# Substitutions at the interface of a nanobody and a Blastococcus endonuclease domain-containing protein

The starting design is a nanobody (VHH) that rests all three of its binding loops, or CDRs, on an endonuclease domain-containing protein from Blastococcus. All structures and outcomes here come from a structural model and, though plausible, remain untested predictions.

Target sequence, possibly a single domain: MPVTSALRTAWDVAALESLGTAVSALDAMVRAGSVDQAALDSMVRSGAGRWGVTRVRRAVGLIDPRAASPPESRVRVALVMAGLQPVLQYEIETHEGLVHVDLAFPEARLAVEYEGAYHFEEDQIVRDDARYARLRRAGWTVIRLSAADLRDLDAVVARIRAALA

Starting nanobody: QVQLQESGGGLVQAGGSLRLSCAASGRISLNTIMGWYRQAPGKERELVATILSFGYTNYADSVRGRFTIARDNAKNTVYLQMNSLNPEDTAVYYCNAGPVYRSPRTTYNYWGQGTQVTVSS

Here is the predicted structure of the unmutated complex.
Amino acid sequence: MPVTSALRTAWDVAALESLGTAVSALDAMVRAGSVDQAALDSMVRSGAGRWGVTRVRRAVGLIDPRAASPPESRVRVALVMAGLQPVLQYEIETHEGLVHVDLAFPEARLAVEYEGAYHFEEDQIVRDDARYARLRRAGWTVIRLSAADLRDLDAVVARIRAALA
Amino acid sequence: QVQLQESGGGLVQAGGSLRLSCAASGRISLNTIMGWYRQAPGKERELVATILSFGYTNYADSVRGRFTIARDNAKNTVYLQMNSLNPEDTAVYYCNAGPVYRSPRTTYNYWGQGTQVTVSS
């Protein structure tokens, strides 16, 4: 398979960046359509770009372009590498309608949400608070992660693991 | 469509060893986790071990140190080396293949037919 410049860039990112960063970038590239996931699979299997293939295989094995943001990708990867299996794109049925969450452990009724670095717009703050209140009324535990929390993903995993106990 | 075929089960004395194999027909993506589960009579199916396409493994506490999972991507085959077997390991062992990340809309989750492992005391 011919190697495009986008495919070469994806390889270089996957080979050179930390795992969470690499997966985040690959998720975004595949979601945007600049790189084909099947082409990445083929390139890894054939050994194309042989330098760094071990790191690239790891990153490609963990992509999921449904991730809406880099923080979501990073948390998801950390959870899988800790032996946990989050459910993606989960919809929670409540008395007040469906609530969509990006990461869930339904058997434990646990949702994990990333809050952007900030959001000062009143409409968004009100919708977020109402959304979390609906989840809690439906019997769900919600772990809300900040940008600061993501500086220590081991601590995030430990917090989630404790909530699953 | 992927089909999983287990082999290698049987009767073994306590303290012995067995090696299970699971061959997958069809294409297995790099985003596929493979593994072994087991079900003893009257009990729920439980995780034994999993392995990601790049070799990262996870084990149930009850088998850690005694069982080793391995994956040959070229042959689409996963193996379970079971050492120091005891009667509590007696179960039907099932091969599983599915996505690394679960989703209500994810369509594939494949199971083999199972292979019996019996450990006599």

Numbering is sequential along each chain, with no antibody scheme applied. In CDR1, Leu30 lies against target Asp41, Val44, Arg45 and Val60, while the binder's Asn31 supplies hydrogen bonds. In CDR2, Phe54 and Tyr56 meet the target's helices. CDR3 sets its Tyr101 among target Leu62, Arg76, Val80 and Leu88, then pairs with the target backbone at Pro86 and Leu88.

Each trial makes substitutions in the best nanobody so far, called the parent sequence, and only an improvement replaces it.

## 1. p.Tyr56Ser + p.Tyr101Asp

Binder Tyr56 touches target Met81 and hydrogen-bonds to its backbone, while binder Tyr101 hydrogen-bonds to target Arg76 and the Leu62 backbone. The variant comes out far behind in the prediction and has no reliable placement. Losing aromatic surface is a plausible cause, though neither substitution is isolated.

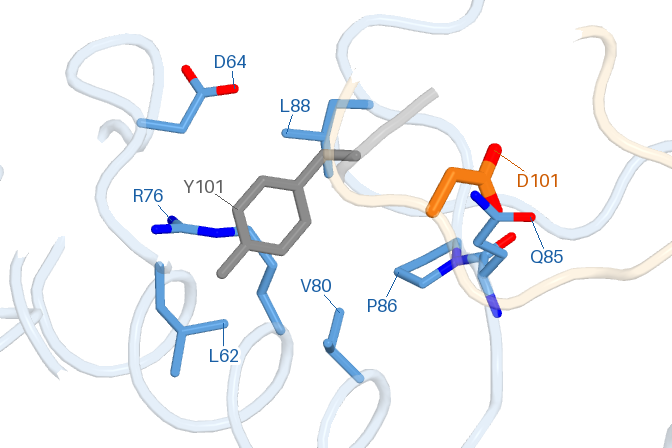
The p.Tyr101Asp substitution, overlaid on the parent's pose, with the old side chain gray, the new one orange and target residues, including Leu62, Arg76 and Leu88, blue. The close-ups each come from a single predicted structure, whose polar contacts are dashed; the description keeps to bonds found in a majority of the models.

## 2. p.Phe54Met + p.Tyr101Trp + p.Arg102Trp

Binder Phe54 lies against target Arg57, Arg58, Leu62 and Met81. In CDR3, Tyr101 occupies its largely nonpolar pocket and Arg102 forms a salt bridge with target Glu107. By the model, this combination is much less likely to bind. No dependable pose emerges, perhaps because adjacent tryptophans crowd CDR3.

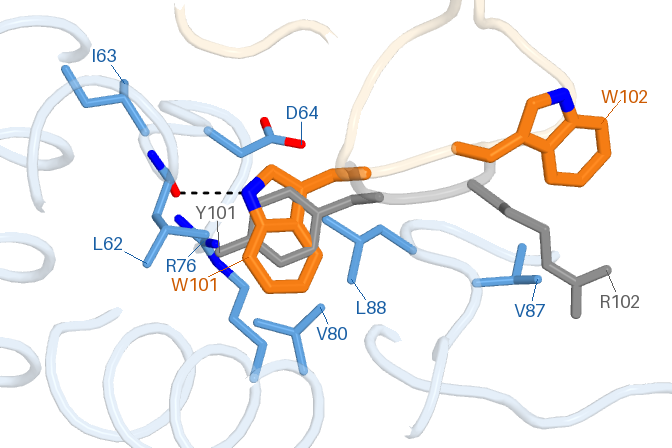
The p.Tyr101Trp + p.Arg102Trp substitutions beside target Leu62, Arg76 and Val87.

## 3. p.Tyr56Met + p.Tyr101Asp + p.Ser103Glu

The binder tyrosines touching target Met81 and Leu62 change along with binder Ser103, which hydrogen-bonds to target Arg66 and the Leu88 backbone. The prediction puts the variant far behind, with its position uncertain. Burying a carboxylate in place of a ring is probably costly.

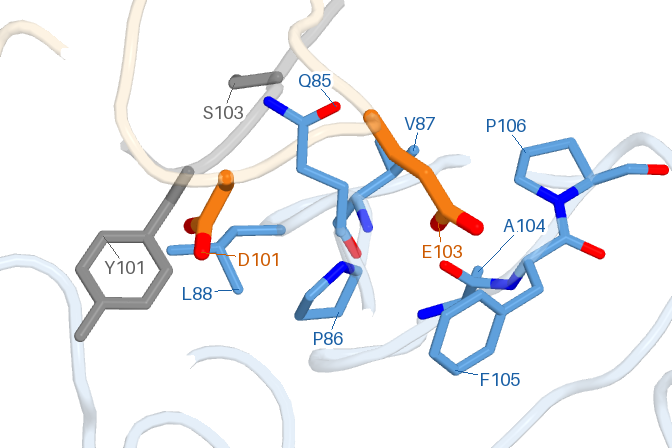
The p.Tyr101Asp + p.Ser103Glu substitutions, overlaid on the parent's pose, near target Gln85 to Leu88.

## 4. p.Phe54Tyr + p.Arg102Leu + p.Pro104Tyr

Binder Phe54 touches target Leu62 and Met81, binder Arg102 pairs with target Glu107, and binder Pro104 rests against target Val87 and Tyr90. Binding becomes far less likely, by the model. Without a trustworthy pose, the contacts cannot show which substitution is responsible.

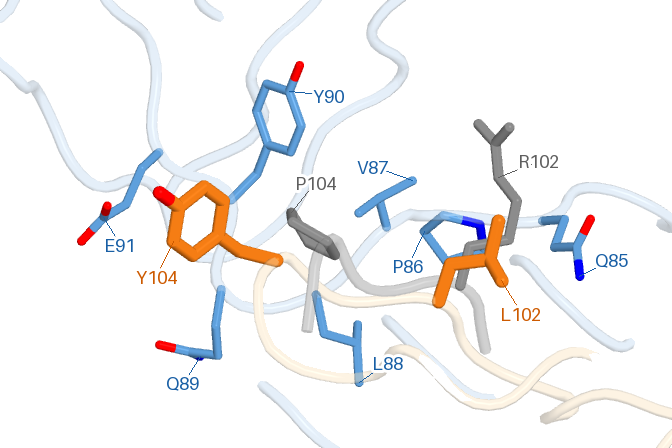
The p.Arg102Leu + p.Pro104Tyr substitutions along target Gln85 to Glu91.

## 5. p.Asn31Phe + p.Tyr101Lys + p.Arg102Ile

Binder Asn31 hydrogen-bonds to target Gln37 and the backbone around Gly61, while binder Tyr101 and Arg102 contact target Arg76 and Val87, respectively. This variant falls far behind in the prediction and cannot be placed reliably. Phenylalanine cannot supply asparagine's side-chain hydrogen bonds, and lysine may be unwelcome beside target Arg76.

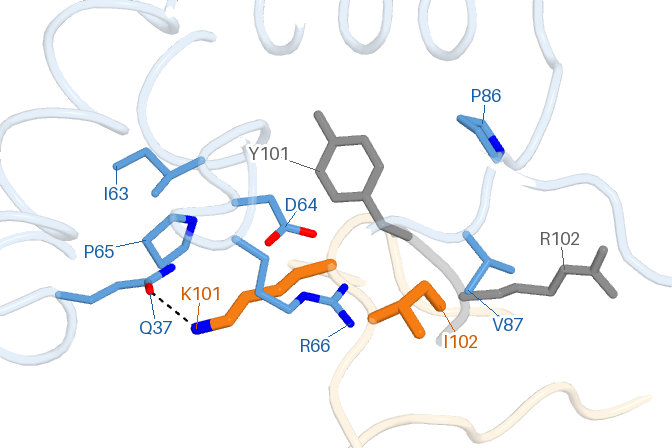
The p.Tyr101Lys + p.Arg102Ile substitutions with target Asp64, Arg66 and Val87.

## 6. p.Leu52Val + p.Thr106Asp

Binder Leu52 touches target Val80, and binder Thr106 only grazes target Arg66. The pair comes out behind in the prediction. The new aspartate forms a salt bridge with target Arg66, but the shorter valine makes no lasting contact, and binder Asn31 loses its bond to target Gln37. A peripheral charge pair apparently fails to repay those losses.

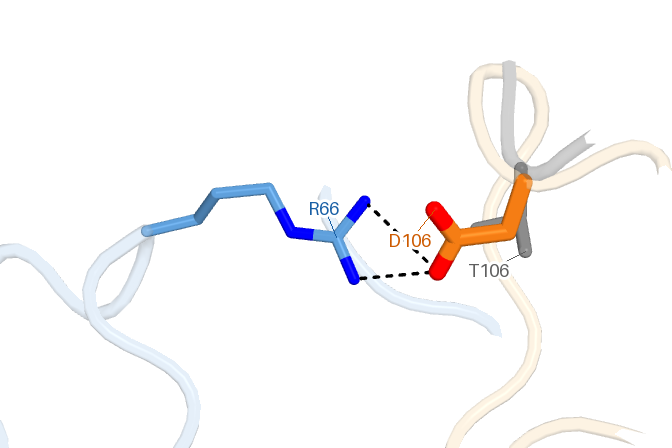
The p.Thr106Asp substitution beside target Arg66.

## 7. p.Phe54Tyr

This substitution adds a hydroxyl to the binder ring lying against target Arg57, Arg58, Leu62 and Met81. That alone leaves the nanobody far less likely to bind, by the model, and without a dependable pose. The site may lack room or a hydrogen-bond partner for the hydroxyl.

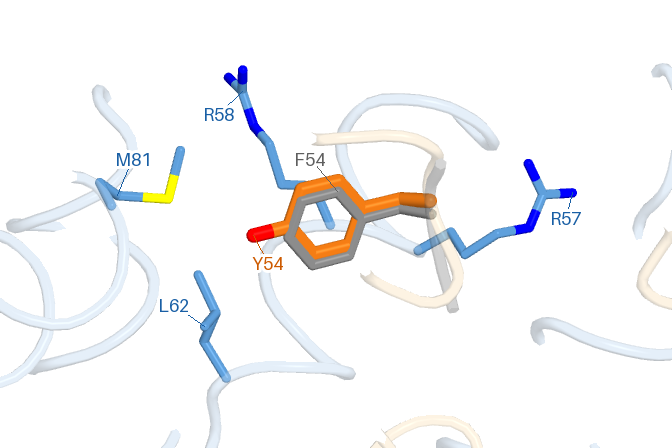
The p.Phe54Tyr substitution among target Arg57, Arg58, Leu62 and Met81.

## 8. p.Ser103Tyr

Binder Ser103 hydrogen-bonds to target Arg66 and the Leu88 backbone. Tyrosine comes out ahead in the prediction and enters the parent sequence. It hydrogen-bonds to target Asp64 and spreads across Asp64, Arg66, Leu88 and Gln89, probably filling space that serine leaves empty. Elsewhere, the backbone of binder Asn73 gains a bond to target Arg45, while binder Arg102 loses its pairing with target Pro86.

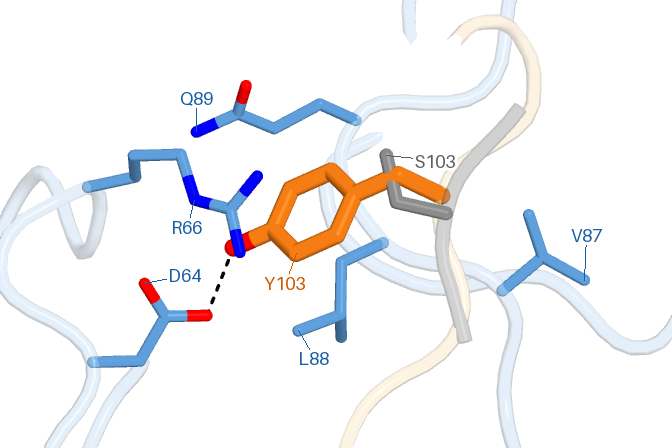
The p.Ser103Tyr substitution with target Asp64, Arg66, Leu88 and Gln89.

## 9. p.Arg27Gln + p.Arg102Ala

Binder Arg27 has no persistent contact, whereas binder Arg102 engages target Gln85, Val87, Leu88 and Glu107. By the model, the variant is more likely to bind, and both substitutions are carried forward. The glutamine hydrogen-bonds to target Arg45, and the alanine keeps the contact with target Val87 and the backbone pairing with Leu88. Less positive charge near target Arg45 may help, and the salt bridge to Glu107 appears dispensable.

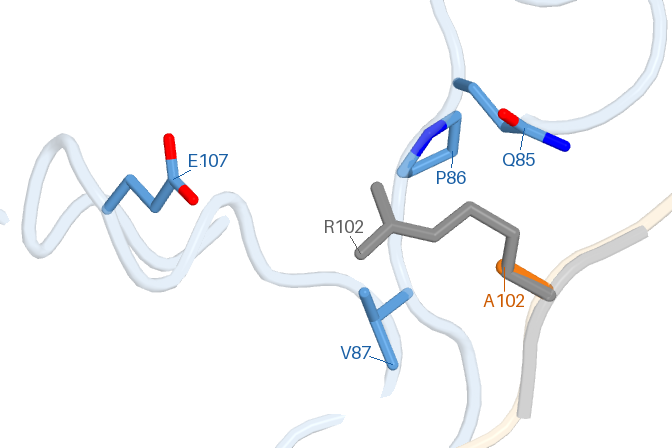
The p.Arg102Ala substitution near target Gln85, Val87 and Glu107.

## 10. p.Gln27Ala + p.Ser29Leu + p.Phe54Pro

Binder Gln27 bonds to target Arg45, binder Ser29 brushes target Gln37 and Asp41, and binder Phe54 covers the patch around target Leu62. The result lands far behind in the prediction, with no settled placement. Proline removes the aromatic ring and may distort CDR2, although the CDR1 changes could contribute.

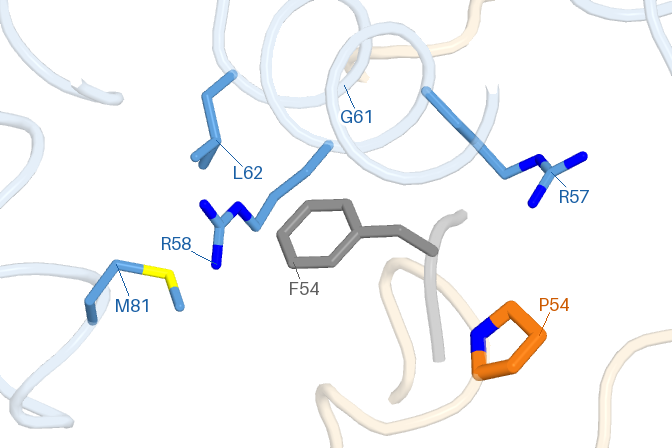
The p.Phe54Pro substitution, overlaid on the parent's pose, near target Arg58, Leu62 and Met81.

## 11. p.Ser29Pro + p.Tyr56Trp

Binder Ser29 scarcely reaches target Gln37 and Asp41, while binder Tyr56 holds target Met81. The variant comes out about level in the prediction and is not retained. Proline remains marginal, and tryptophan reproduces tyrosine's contact and hydrogen bond, which probably explains the tolerance, although binder Asn73 loses its bond to target Arg45.

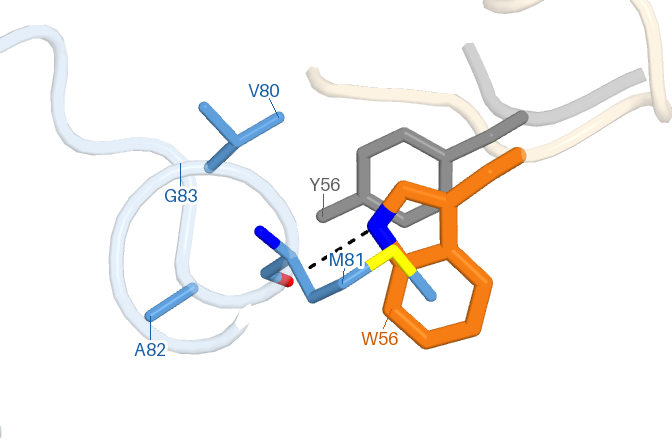
The p.Tyr56Trp substitution beside target Val80 to Gly83.

## 12. p.Tyr101Trp

Binder Tyr101 sits among target Leu62, Asp64, Arg76, Val80 and Leu88. With tryptophan, the nanobody is much less likely to bind, by the model. The pose shifts, and the new ring lies against target Asp64, Pro65 and Arg66, suggesting that it is too large for the pocket.

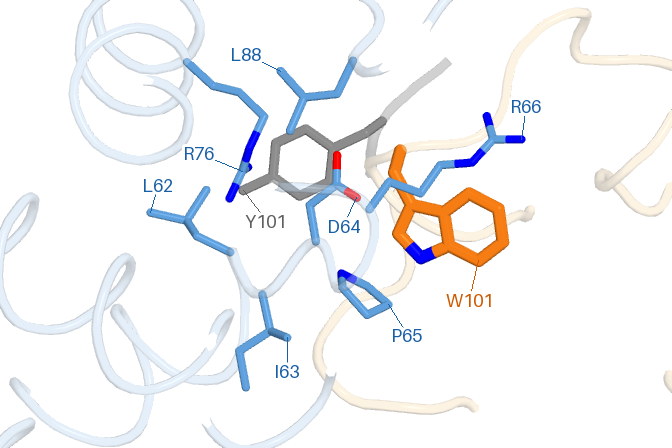
The p.Tyr101Trp substitution with target Leu62, Asp64, Pro65 and Arg66.

## 13. p.Phe54Gly

Glycine removes the binder side chain touching target Arg57, Arg58, Gly61, Leu62 and Met81. It comes out behind in the prediction. Its backbone hydrogen-bonds to target Arg58 and the CDR1 contacts rearrange, but this seems insufficient to replace the ring's packing.

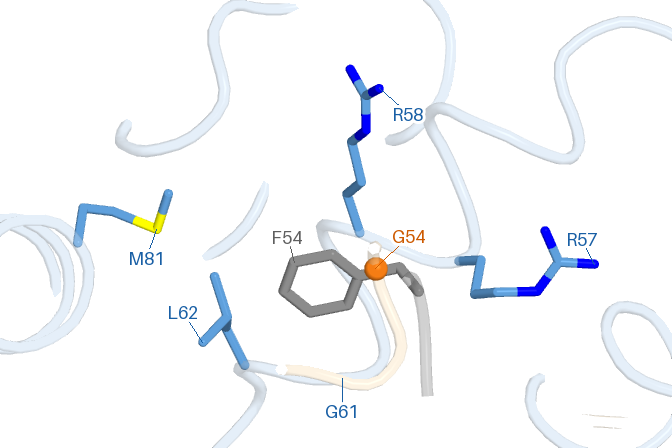
The p.Phe54Gly substitution near target Arg58, Leu62 and Met81.

## 14. p.Tyr101Phe + p.Ala102Val + p.Tyr103Arg

Binder Tyr101 hydrogen-bonds to target Leu62 and Arg76, binder Ala102 touches target Val87, and binder Tyr103 bonds to target Asp64. The prediction puts this combination ahead, and it becomes the parent sequence.

Phenylalanine gives up the hydrogen bonds but stays in the pocket and reaches target Val77, while valine preserves alanine's contacts. Arginine forms salt bridges with target Asp64 and Glu72 and hydrogen-bonds to Gln89, plausibly outweighing repulsion from target Arg76. The gain cannot be assigned to any one substitution.

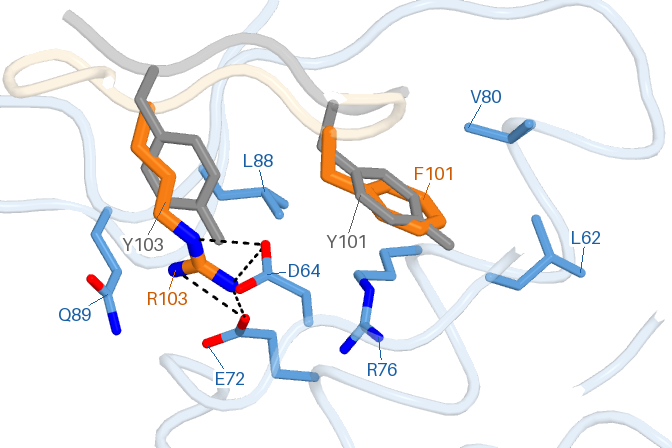
The p.Tyr101Phe + p.Tyr103Arg substitutions among target Leu62, Asp64, Glu72 and Arg76.

## 15. p.Phe54Tyr + p.Arg105Leu

Binder Phe54 spans target Leu62 and Met81, and binder Arg105 skims target Glu91. By the model, the variant is less likely to bind. Leucine finds no stable partner, tyrosine loses target Gly61 and Met81, and binder Tyr56 also releases that methionine. As in trial 7, the hydroxyl seems poorly accommodated.

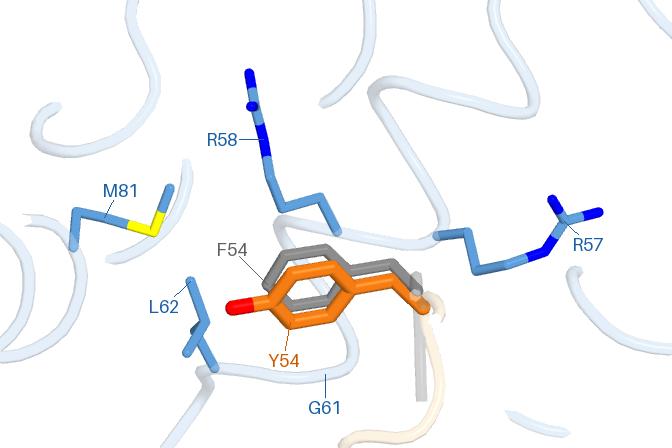
The p.Phe54Tyr substitution with target Arg58, Gly61, Leu62 and Met81.

## 16. p.Ser53Tyr + p.Pro104Glu

Binder Ser53 lightly contacts target Arg57 and Gly61, while binder Pro104 rests on target Val87, Gln89 and Tyr90. The pair falls behind in the prediction. Tyrosine leans against target Arg57. Glutamate keeps target Tyr90 and bonds to the Glu91 backbone, but lost packing and the nearby negative charge of Glu91 probably cost more.

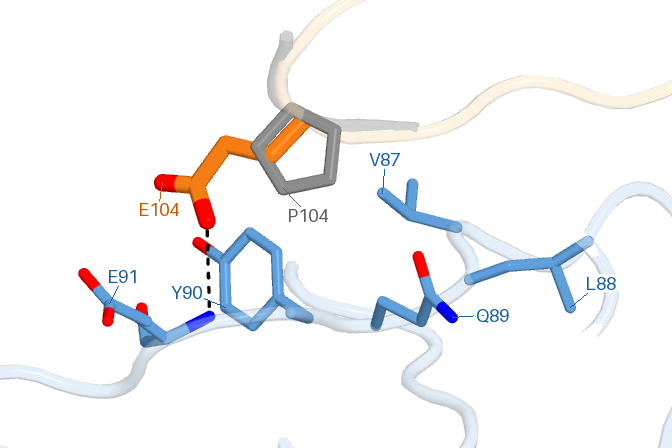
The p.Pro104Glu substitution along target Val87 to Glu91.

## 17. p.Gln27Glu + p.Phe54Glu + p.Phe101Arg

Binder Gln27 touches target Arg45, and binder Phe54 and Phe101 both contact target Leu62. The variant is far less likely to bind, by the model, and its pose is unresolved. Charged groups presumably suit the nonpolar surfaces under these rings poorly.

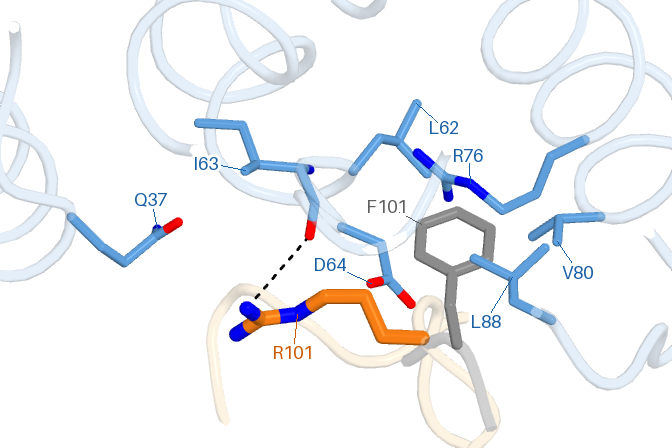
The p.Phe101Arg substitution near target Leu62, Arg76, Val80 and Leu88.

## 18. p.Phe54Glu + p.Tyr56Glu

Both binder rings touch target Met81, with the phenylalanine also covering target Arg58 and Leu62. Their replacement comes out far behind in the prediction. Binder Glu54 forms a salt bridge with target Arg58, and binder Glu56 still touches target Met81 but without the hydrogen bond. Charge pairing apparently cannot replace broad aromatic contact.

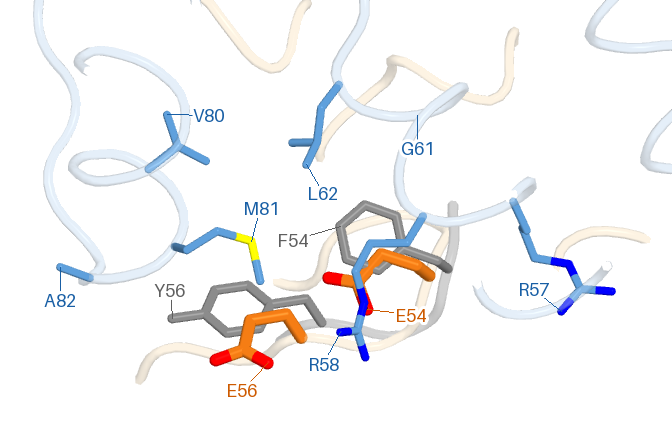
The p.Phe54Glu + p.Tyr56Glu substitutions beside target Arg58, Leu62 and Met81.

## The resulting design and the target's preferences

The best design comes from trial 14 and carries p.Arg27Gln + p.Tyr101Phe + p.Arg102Val + p.Ser103Arg. It comes out far ahead of the starting design in the prediction.

Final nanobody: QVQLQESGGGLVQAGGSLRLSCAASGQISLNTIMGWYRQAPGKERELVATILSFGYTNYADSVRGRFTIARDNAKNTVYLQMNSLNPEDTAVYYCNAGPVFVRPRTTYNYWGQGTQVTVSS

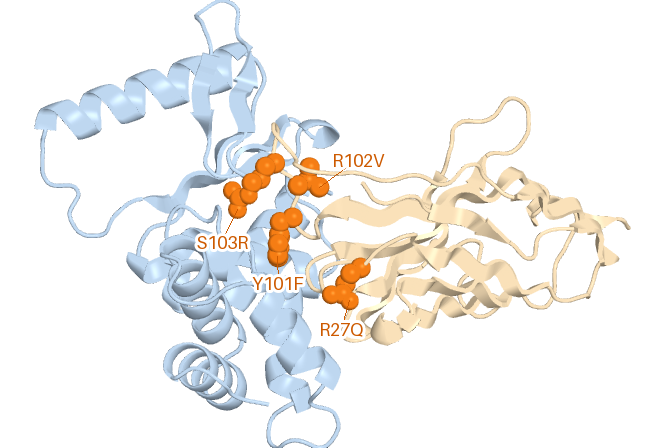
The final complex, with the target pale blue, the binder pale orange and side chains that differ from the start as orange spheres.

The predictions favor phenylalanine at binder positions 54 and 101, against the nonpolar surface around target Leu62. Tyrosine also serves at 101, and either tyrosine or tryptophan at 56. Binder position 102 can be small and nonpolar while its backbone pairs with target Leu88. Position 103 favors a long side chain able to bond with target Asp64, such as tyrosine or, in the best combination, arginine. The best design also keeps binder Leu30, Asn31 and Pro104, and places neutral Gln27 beside target Arg45.

The predictions disfavor tyrosine or glycine at binder position 54 and tryptophan at 101, each tested alone, as well as every tested combination that puts a charge at 54, 56, 101 or 104. On this target, they favor a new salt bridge only where the nonpolar packing survives.